# A minibinder against a Marinilabilia restriction endonuclease

The starting design is a helical minibinder of 94 residues that rests three helices against a restriction endonuclease from Marinilabilia, mostly on its loops.

Target: MTAFNPQEFWQYAYSNFLDNRNRAALGEYIVAKAVGVSRSPESSWESFDILSPEGIKIEAKTAGYIQIWKQKKPSVPSYDIKQKSGWSGETSEYDGIITRQADVYVFCLHHEKDPATCNPLSSDAWSFYVVATNDIDQKLGTQKSVGISTIENILGCRPVSYDELSRKIIEVGSEKIKE

Starting design: GLSPEEEAIVEEVARESYEQMEAEGLPAPFSPEEIEALARQALEEFADDPLFIDRFQDALIDQGFDDERTQIPTQFLADMAQEALERRRALRAQ

The two are predicted to dock like this:
């Protein structure tokens, strides 16, 4: 009765992680895995991607140097940090207030630059920038996009590896509470 | 206004980008005229801007070009704009 195999479907549909939408989903999955949570059915309605076990609301953004199209040189990565309306479960409405709803942004960088040798499924292929949303609000305001140079030099953020990611999220998210 | 050489860069880069979208079977939600206008905007408004990637991407989002609506829009367009800027820089270094 089951005619179709889910692994075959996933391989057919989602195996190219240089595709922008697949790569974004991979970045969200990597962060969720790092903090030990699975995807919630409610996530498509929330103004943030992931809720950690510690209660930290996380927005995961993904960019890279290599893309699905032929390139003469690596891209200059950029991330969408646009403010959004908040969803209200009590009223089943968006509240009309345009803000950044997460506590923490995780900017996932696929840092490989050679499409012939890349492996986006390796944790070594990634660097992560963990930034408190308050820092984004204070230093960038209503800015809608951000590049790596701004993250490093204006937000003062150094990248971490996958193995450090969960601890960095807790560290940054806990500092938000002290404000 | 752009010089005749800068207008040629705009036209060449926009044409190459549109041809690439077609040749690789990429989604093409933009007309050739829209692509050319974005390349022109990059040279007129953002040439020599050290925060080009931040500010050009902001402008794309303000104009309704964002990744949530299309599968390929802002990074491909930013790469196109970067190429136009690099050709302009090479022209002026002569």
């Amino acid at each position: 009765m089951t005619a179709f195999n889910p692994q075959e479907f996933w391989q057919y549909a989602y195996s190219n992680f240089l595709d922008n939408r697949n790569r974004a989903a991979l970045g969200e999955y990597i962060v969720a895995k790092a903090v030990g949570v699975s995807r919630s059915p409610e996530s498509s309605w929330e103004s943030f991607d992931i809720l950690s076990p510690e209660g930290i609301k996380i927005e995961a953004k993904t960019a890279g140097y290599i893309q699905i199209w032929k390139q003469k040189k690596p891209s200059v990565p950029s991330y969408d940090i646009k403010q959004k309306s908040g969803w209200s479960g009590e009223t089943s409405e968006y509240d009309g207030i345009i803000t950044r709803q997460a506590d923490v942004y995780v900017f996932c960088l696929h840092h490989e630059k050679d499409p012939a040798t890349c492996n986006p499924l390796s944790s070594d292929a990634w660097s992560f920038y963990v930034v408190a949303t308050n820092d984004i609000d204070q230093k960038l305001g209503t800015q809608k996009s951000v590049g790596i140079s701004t993250i490093e030099n204006i937000l003062g953020c150094r990248p971490v590896s996958y193995d450090e990611l969960s601890r960095k999220i807790i560290e940054v998210g806990s500092e938000k509470i002290k404000e | 206004g752009l010089s005749p050489e800068e207008e040629a860069i705009v036209e060449e880069v926009a044409r190459e980008s549109y041809e690439q979208m077609e040749a690789e079977g990429l989604p093409a939600p933009f007309s050739p005229e829209e692509i050319e206008a974005l390349a022109r905007q990059a040279l007129e408004e953002f040439a020599d801007d050290p925060l080009f990637i931040d500010r050009f991407q902001d402008a794309l989002i303000d104009q309704g070009f964002d990744d949530e609506r299309t599968q390929i829009p802002t990074q491909f367009l930013a790469d196109m704009a970067q190429e136009a800027l690099e050709r302009r820089r090479a022209l002026r270094a002569q």

Binder helix 1 meets the target's Trp69 and Lys70, helix 3 lies along Ser78 and Gln143 to Gly147, and helix 4 runs past Trp69, Lys73 and Ser75. All structures and binding changes here come from computation, not experiment. Each mutant alters the reference, the best binder so far.

## Polar contacts across the three helices

Which binds more tightly, the Asp62Tyr mutant or the reference?

Result: The reference, by prediction. Asp62 on helix 3 forms a salt bridge with the target's Lys144. Neutral tyrosine only grazes that lysine, so the missing charge probably explains the drop.

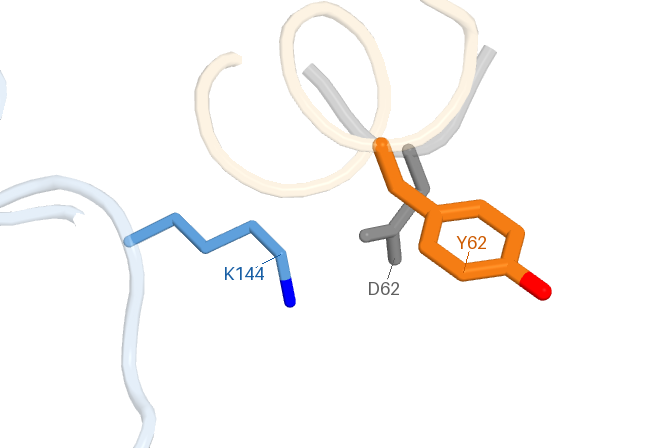
Asp62Tyr beside target Lys144, with the old side chain gray, the new one orange and the target blue. Throughout, dashed lines are the polar contacts of just the one model drawn; the description keeps to bonds found in a majority of the models.

If Glu24Leu and Asp58Tyr are the only differences, does binding stay the same?

Result: No, predicted binding falls sharply. Glu24 hydrogen-bonds to the backbone of target Lys70, and Asp58 to that of Lys144 and Ser145. Both carboxylates disappear and no reliable pose emerges, leaving the blame unassigned.

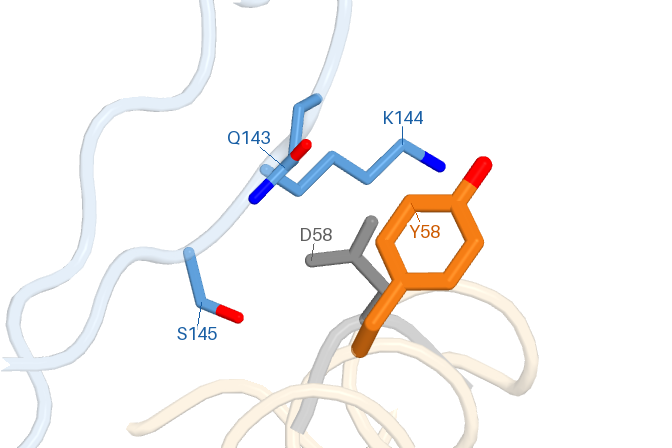
Asp58Tyr with target Gln143, Lys144 and Ser145.

Does Asp79Ala cost any binding?

Result: Yes, a great deal is predicted to go. Asp79 on helix 4 touches and hydrogen-bonds to target Ser75. Alanine's methyl group cannot make that bond, and the mutant finds no convincing placement, suggesting that Asp79 is an anchor.

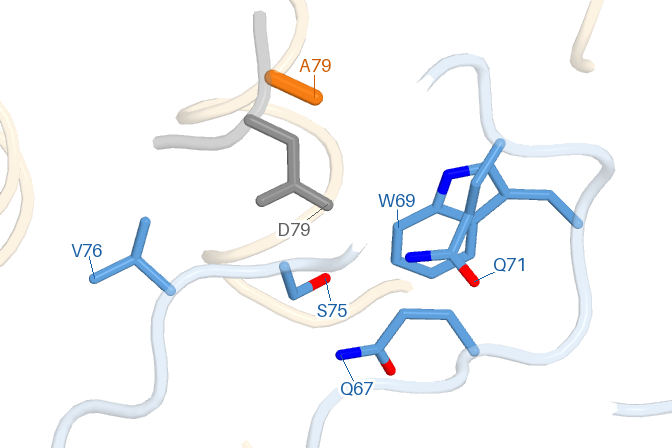
Asp79Ala near target Trp69, Ser75 and Val76.

How do Gln20Arg and Gln57Ala affect the favorability of binding?

Result: It goes down in the model. Gln20 on helix 1 hydrogen-bonds to the target's Lys70 backbone, whereas arginine only brushes Trp69 and Lys70. On helix 3, alanine gives up most of Gln57's contact with target Ser78. Either loss could matter.

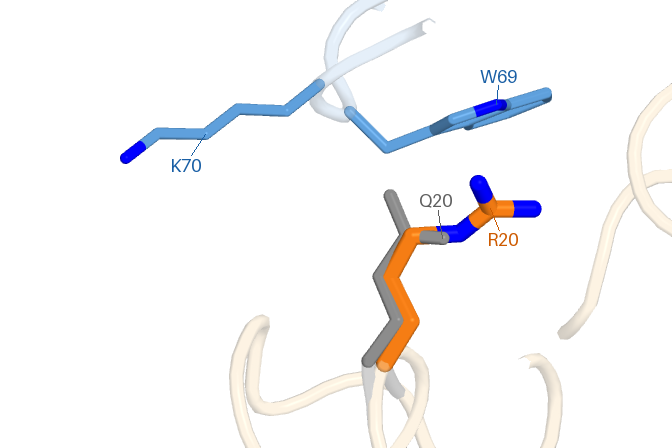
Gln20Arg beside target Trp69 and Lys70.

## The surface from Trp69 to Ser78

Which binds more tightly, the reference or a mutant with Phe76Trp and Glu83Asp?

Result: The mutant is predicted to, and it becomes the reference. On helix 4, the larger ring of Trp76 still rests against target Trp69, while the shorter Asp83 switches its salt bridge from Lys73 to Lys72. Binder Gln57 also gains a hydrogen bond to target Ser78, and binder Thr70 one to Asn20. Neither mutation can be credited alone.

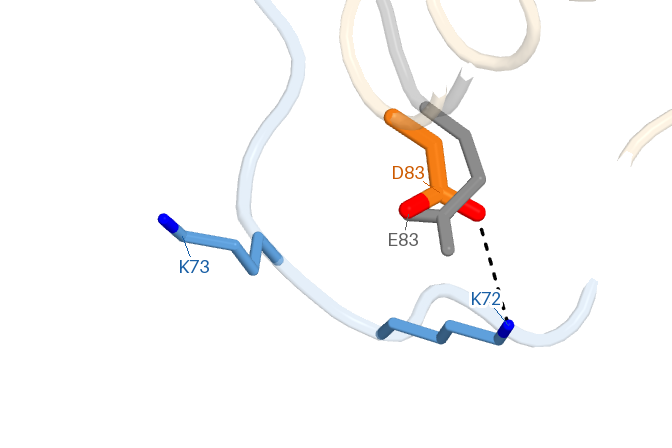
Glu83Asp with target Lys72 and Lys73.

With Gln57His as the only difference, is binding unchanged?

Result: No, it is expected to decrease. Histidine leans on target Ser78 without making glutamine's hydrogen bond, and binder Ile53 loses contact with that serine too. In this setting the rigid ring seems a poorer fit.

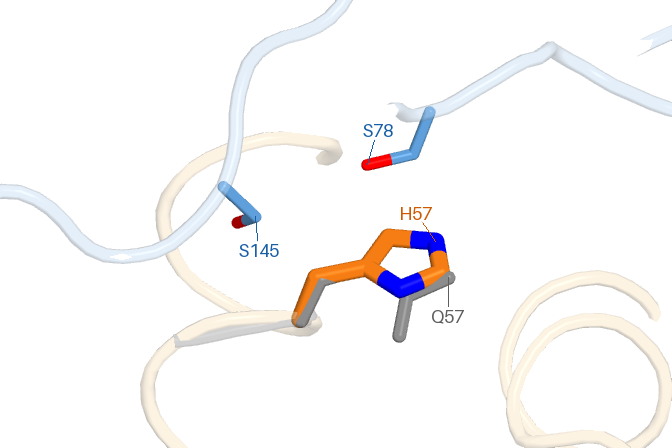
Gln57His with target Ser78 and Ser145.

Does Gln75Arg cost anything in binding?

Result: Yes, the computed loss is large. Gln75 on helix 4 sits against target Ser75 and hydrogen-bonds to the Val76 backbone. With arginine, no dependable pose appears. Its length and positive charge may be unwelcome in this lysine-rich region.

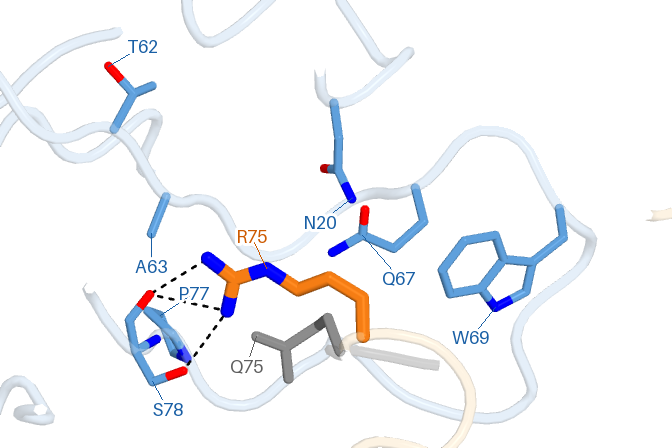
Gln75Arg among target Gln67, Trp69, Pro77 and Ser78.

What do Gln20Trp and Ile53Val do to the favorability of binding?

Result: It drops steeply in the prediction. Trp20 keeps the bond to the target's Lys70 backbone and adds packing, but binder Glu24 loses its own bond there. The smaller Val53 holds target Val76 but releases Ser78, as does the Gln57 hydrogen bond. The damage could begin at either site.

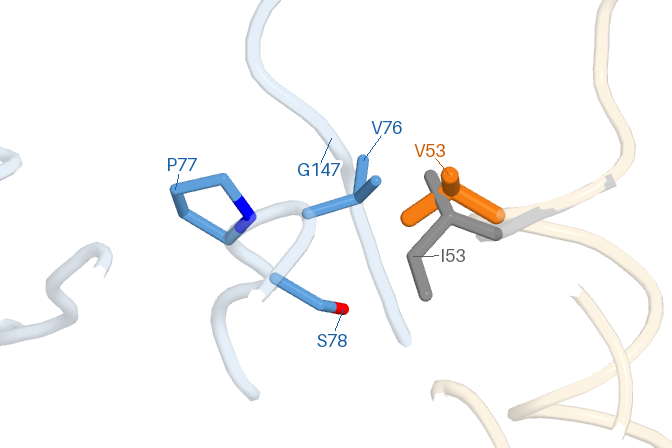
Ile53Val with target Val76, Pro77, Ser78 and Gly147.

## Helix 3 and its neighbors

Which binds more tightly, the Asp54Glu mutant or the reference?

Result: The mutant, by prediction, so Glu54 is carried forward. Like aspartate, it hydrogen-bonds to target Gln143, Thr150 and the Gly147 backbone, though its backbone bond to Ser145 goes. Amid other small losses, binder Ile61 gains contact with target Asp80, and Asp79 bonds to Trp69. The extra methylene may let the binder settle better while keeping this polar network.

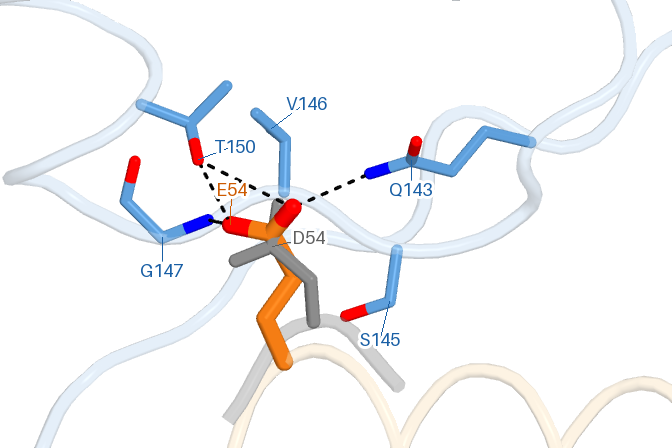
Asp54Glu with target Gln143, Val146, Gly147 and Thr150.

If only Ile53Val and Glu54Asp are introduced, does binding hold?

Result: No, modelled binding is much weaker. Val53 still touches target Val76 and Asp54 regains the Ser145 bond, but binder Ile61 leaves Asp80 and Lys82, and Gln57 stops bonding to Ser78. The drop exceeds the earlier gain from Glu54, suggesting that valine also hurts.

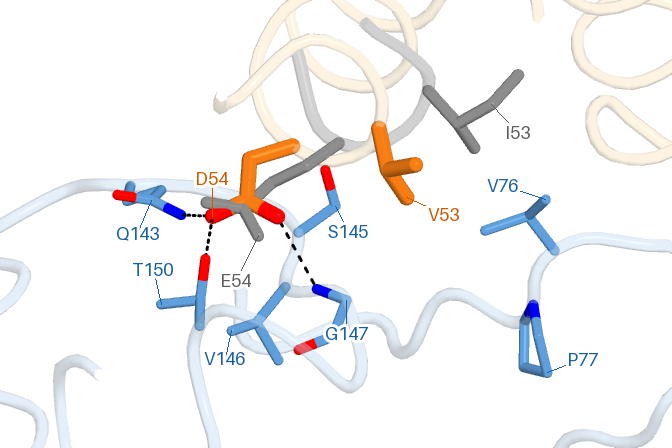
Glu54Asp and Ile53Val with target Val76, Gln143, Gly147 and Thr150.

Does Asp58Tyr alone cost any binding?

Result: Yes, it is predicted to cost a lot. Tyrosine still lies against target Lys144 but lacks aspartate's hydrogen bond to its backbone. The Glu54 bond to target Gln143 and the Asp79 bond to Trp69 also break, so the bulky ring probably unsettles the wider interface.

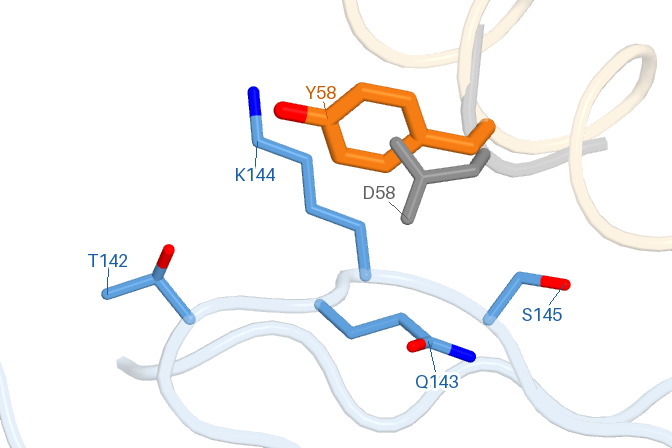
Asp58Tyr with target Gln143, Lys144 and Ser145.

How do Glu24Arg and Arg55Gln affect the favorability of binding?

Result: It falls substantially in the model. Arg24 keeps contact with target Trp69 but loses Lys70, including the backbone bond. Arg55 only skims target Gln143, and glutamine makes no lasting contact. Reversing the charge beside a lysine is the likelier cause, though it is not tested alone.

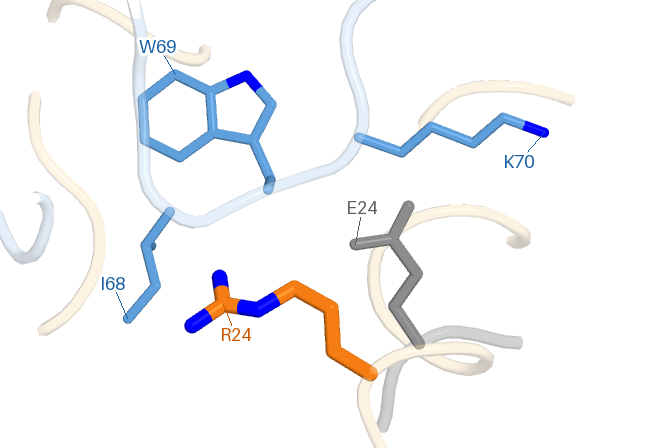
Glu24Arg with target Ile68, Trp69 and Lys70.

## Where helices 3 and 4 meet the target

Which binds more tightly, the reference or a mutant with Ile53Leu and Asp79His?

Result: The reference, by a wide predicted margin. Ile53 rests on target Val76, while Asp79 hydrogen-bonds to Trp69 and Ser75. The mutant has no trustworthy pose. Losing the carboxylate may be enough, as with Asp79Ala, but leucine could contribute.

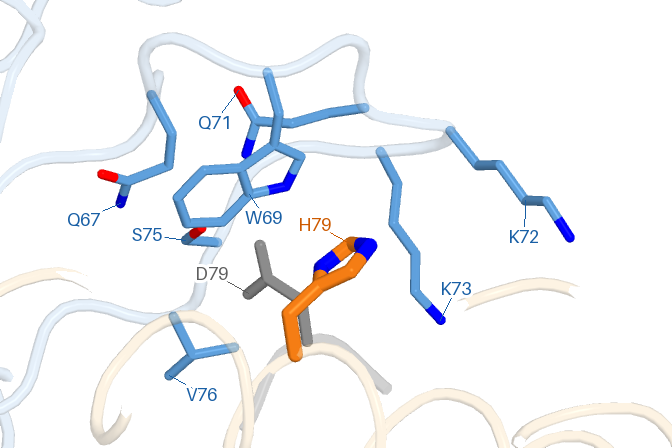
Asp79His near target Trp69, Lys73 and Ser75.

With Gln57His and Glu86Asp as the only differences, does binding stay the same?

Result: No, it is expected to increase, and this mutant becomes the reference. His57 now keeps the hydrogen bond to target Ser78 and also packs against Ser78, Tyr79 and Ser145. Asp86 on helix 4 retains the Lys73 salt bridge with less packing. Histidine fared worse earlier, so any benefit from it may depend on Glu54 or Asp86.

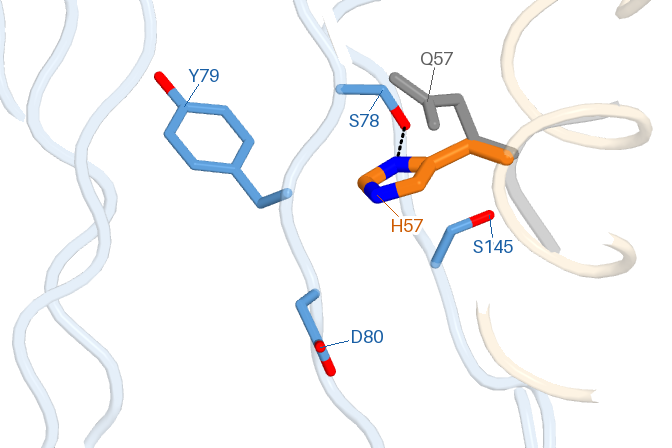
Gln57His with target Ser78, Tyr79 and Ser145.

Do Ile53Phe and Glu54Lys cost any binding?

Result: Yes, the predicted loss is severe, and no reliable pose remains. Phenylalanine adds bulk beside target Val76, while lysine cannot accept hydrogen bonds as Glu54 does around Gln143, Gly147 and Thr150. Either could be responsible.

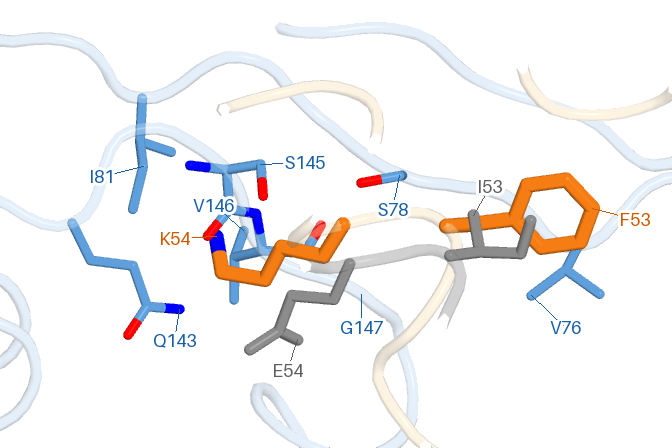
Glu54Lys and Ile53Phe laid onto the earlier design's pose, near target Val76, Gln143 and Gly147.

What happens to the favorability of binding with Ile53Glu and Glu54Asp?

Result: It goes far down in the prediction. Glu53 adds hydrogen bonds to target Ser78, Ile148 and Ser149, and Asp54 keeps glutamate's partners. However, binder His57 loses its Ser78 bond and Tyr79 contact. Partly burying a charge in place of isoleucine may cost more than the new bonds repay.

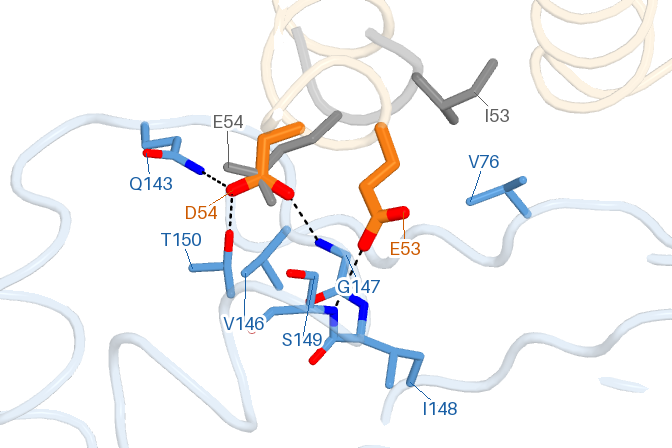
Glu54Asp and Ile53Glu with target Val76, Gln143, Ile148 and Ser149.

## What this target wants from a binder

The best design carries Asp54Glu, Gln57His, Phe76Trp, Glu83Asp and Glu86Asp. It has a confidently modelled interface and is predicted to bind far better than the start.

Final design: GLSPEEEAIVEEVARESYEQMEAEGLPAPFSPEEIEALARQALEEFADDPLFIERFHDALIDQGFDDERTQIPTQWLADMAQDALDRRRALRAQ

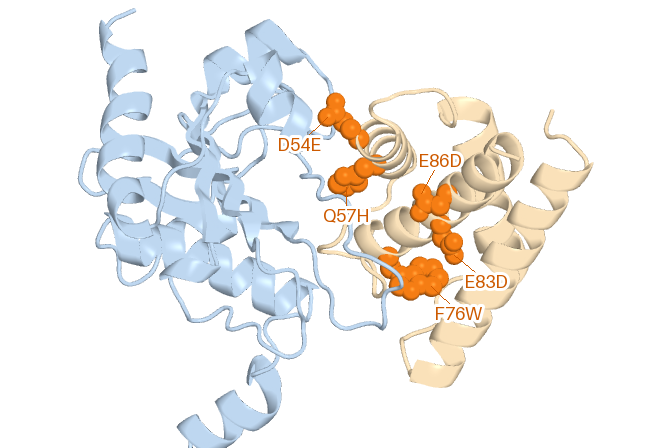
The final complex, with the target pale blue, the binder pale orange and side chains that differ from the start as orange spheres.

The predictions favor an acidic binder face with well-placed hydrogen bonds. On helix 3, Glu54 and Asp58 engage the target's loop from Gln143 to Gly147, and Asp62 pairs with Lys144. Ile53 supplies nonpolar contact with target Val76, while position 57 does best when it hydrogen-bonds to Ser78.

On helix 4, the predictions favor Gln75 against the target's Val76 backbone, Asp79 bonding to Ser75 and Trp69, an aromatic residue at 76, and acids at 83 and 86 facing Lys72 and Lys73. On helix 1, Gln20 and Glu24 hold the target's Lys70 backbone.

The changes to avoid are tyrosine at 58 or 62, arginine at 75 and loss of the carboxylate at 79. Positive charges at 20, 24 or 54 and replacements for Ile53 also accompany weaker predicted binding, though only in paired mutations.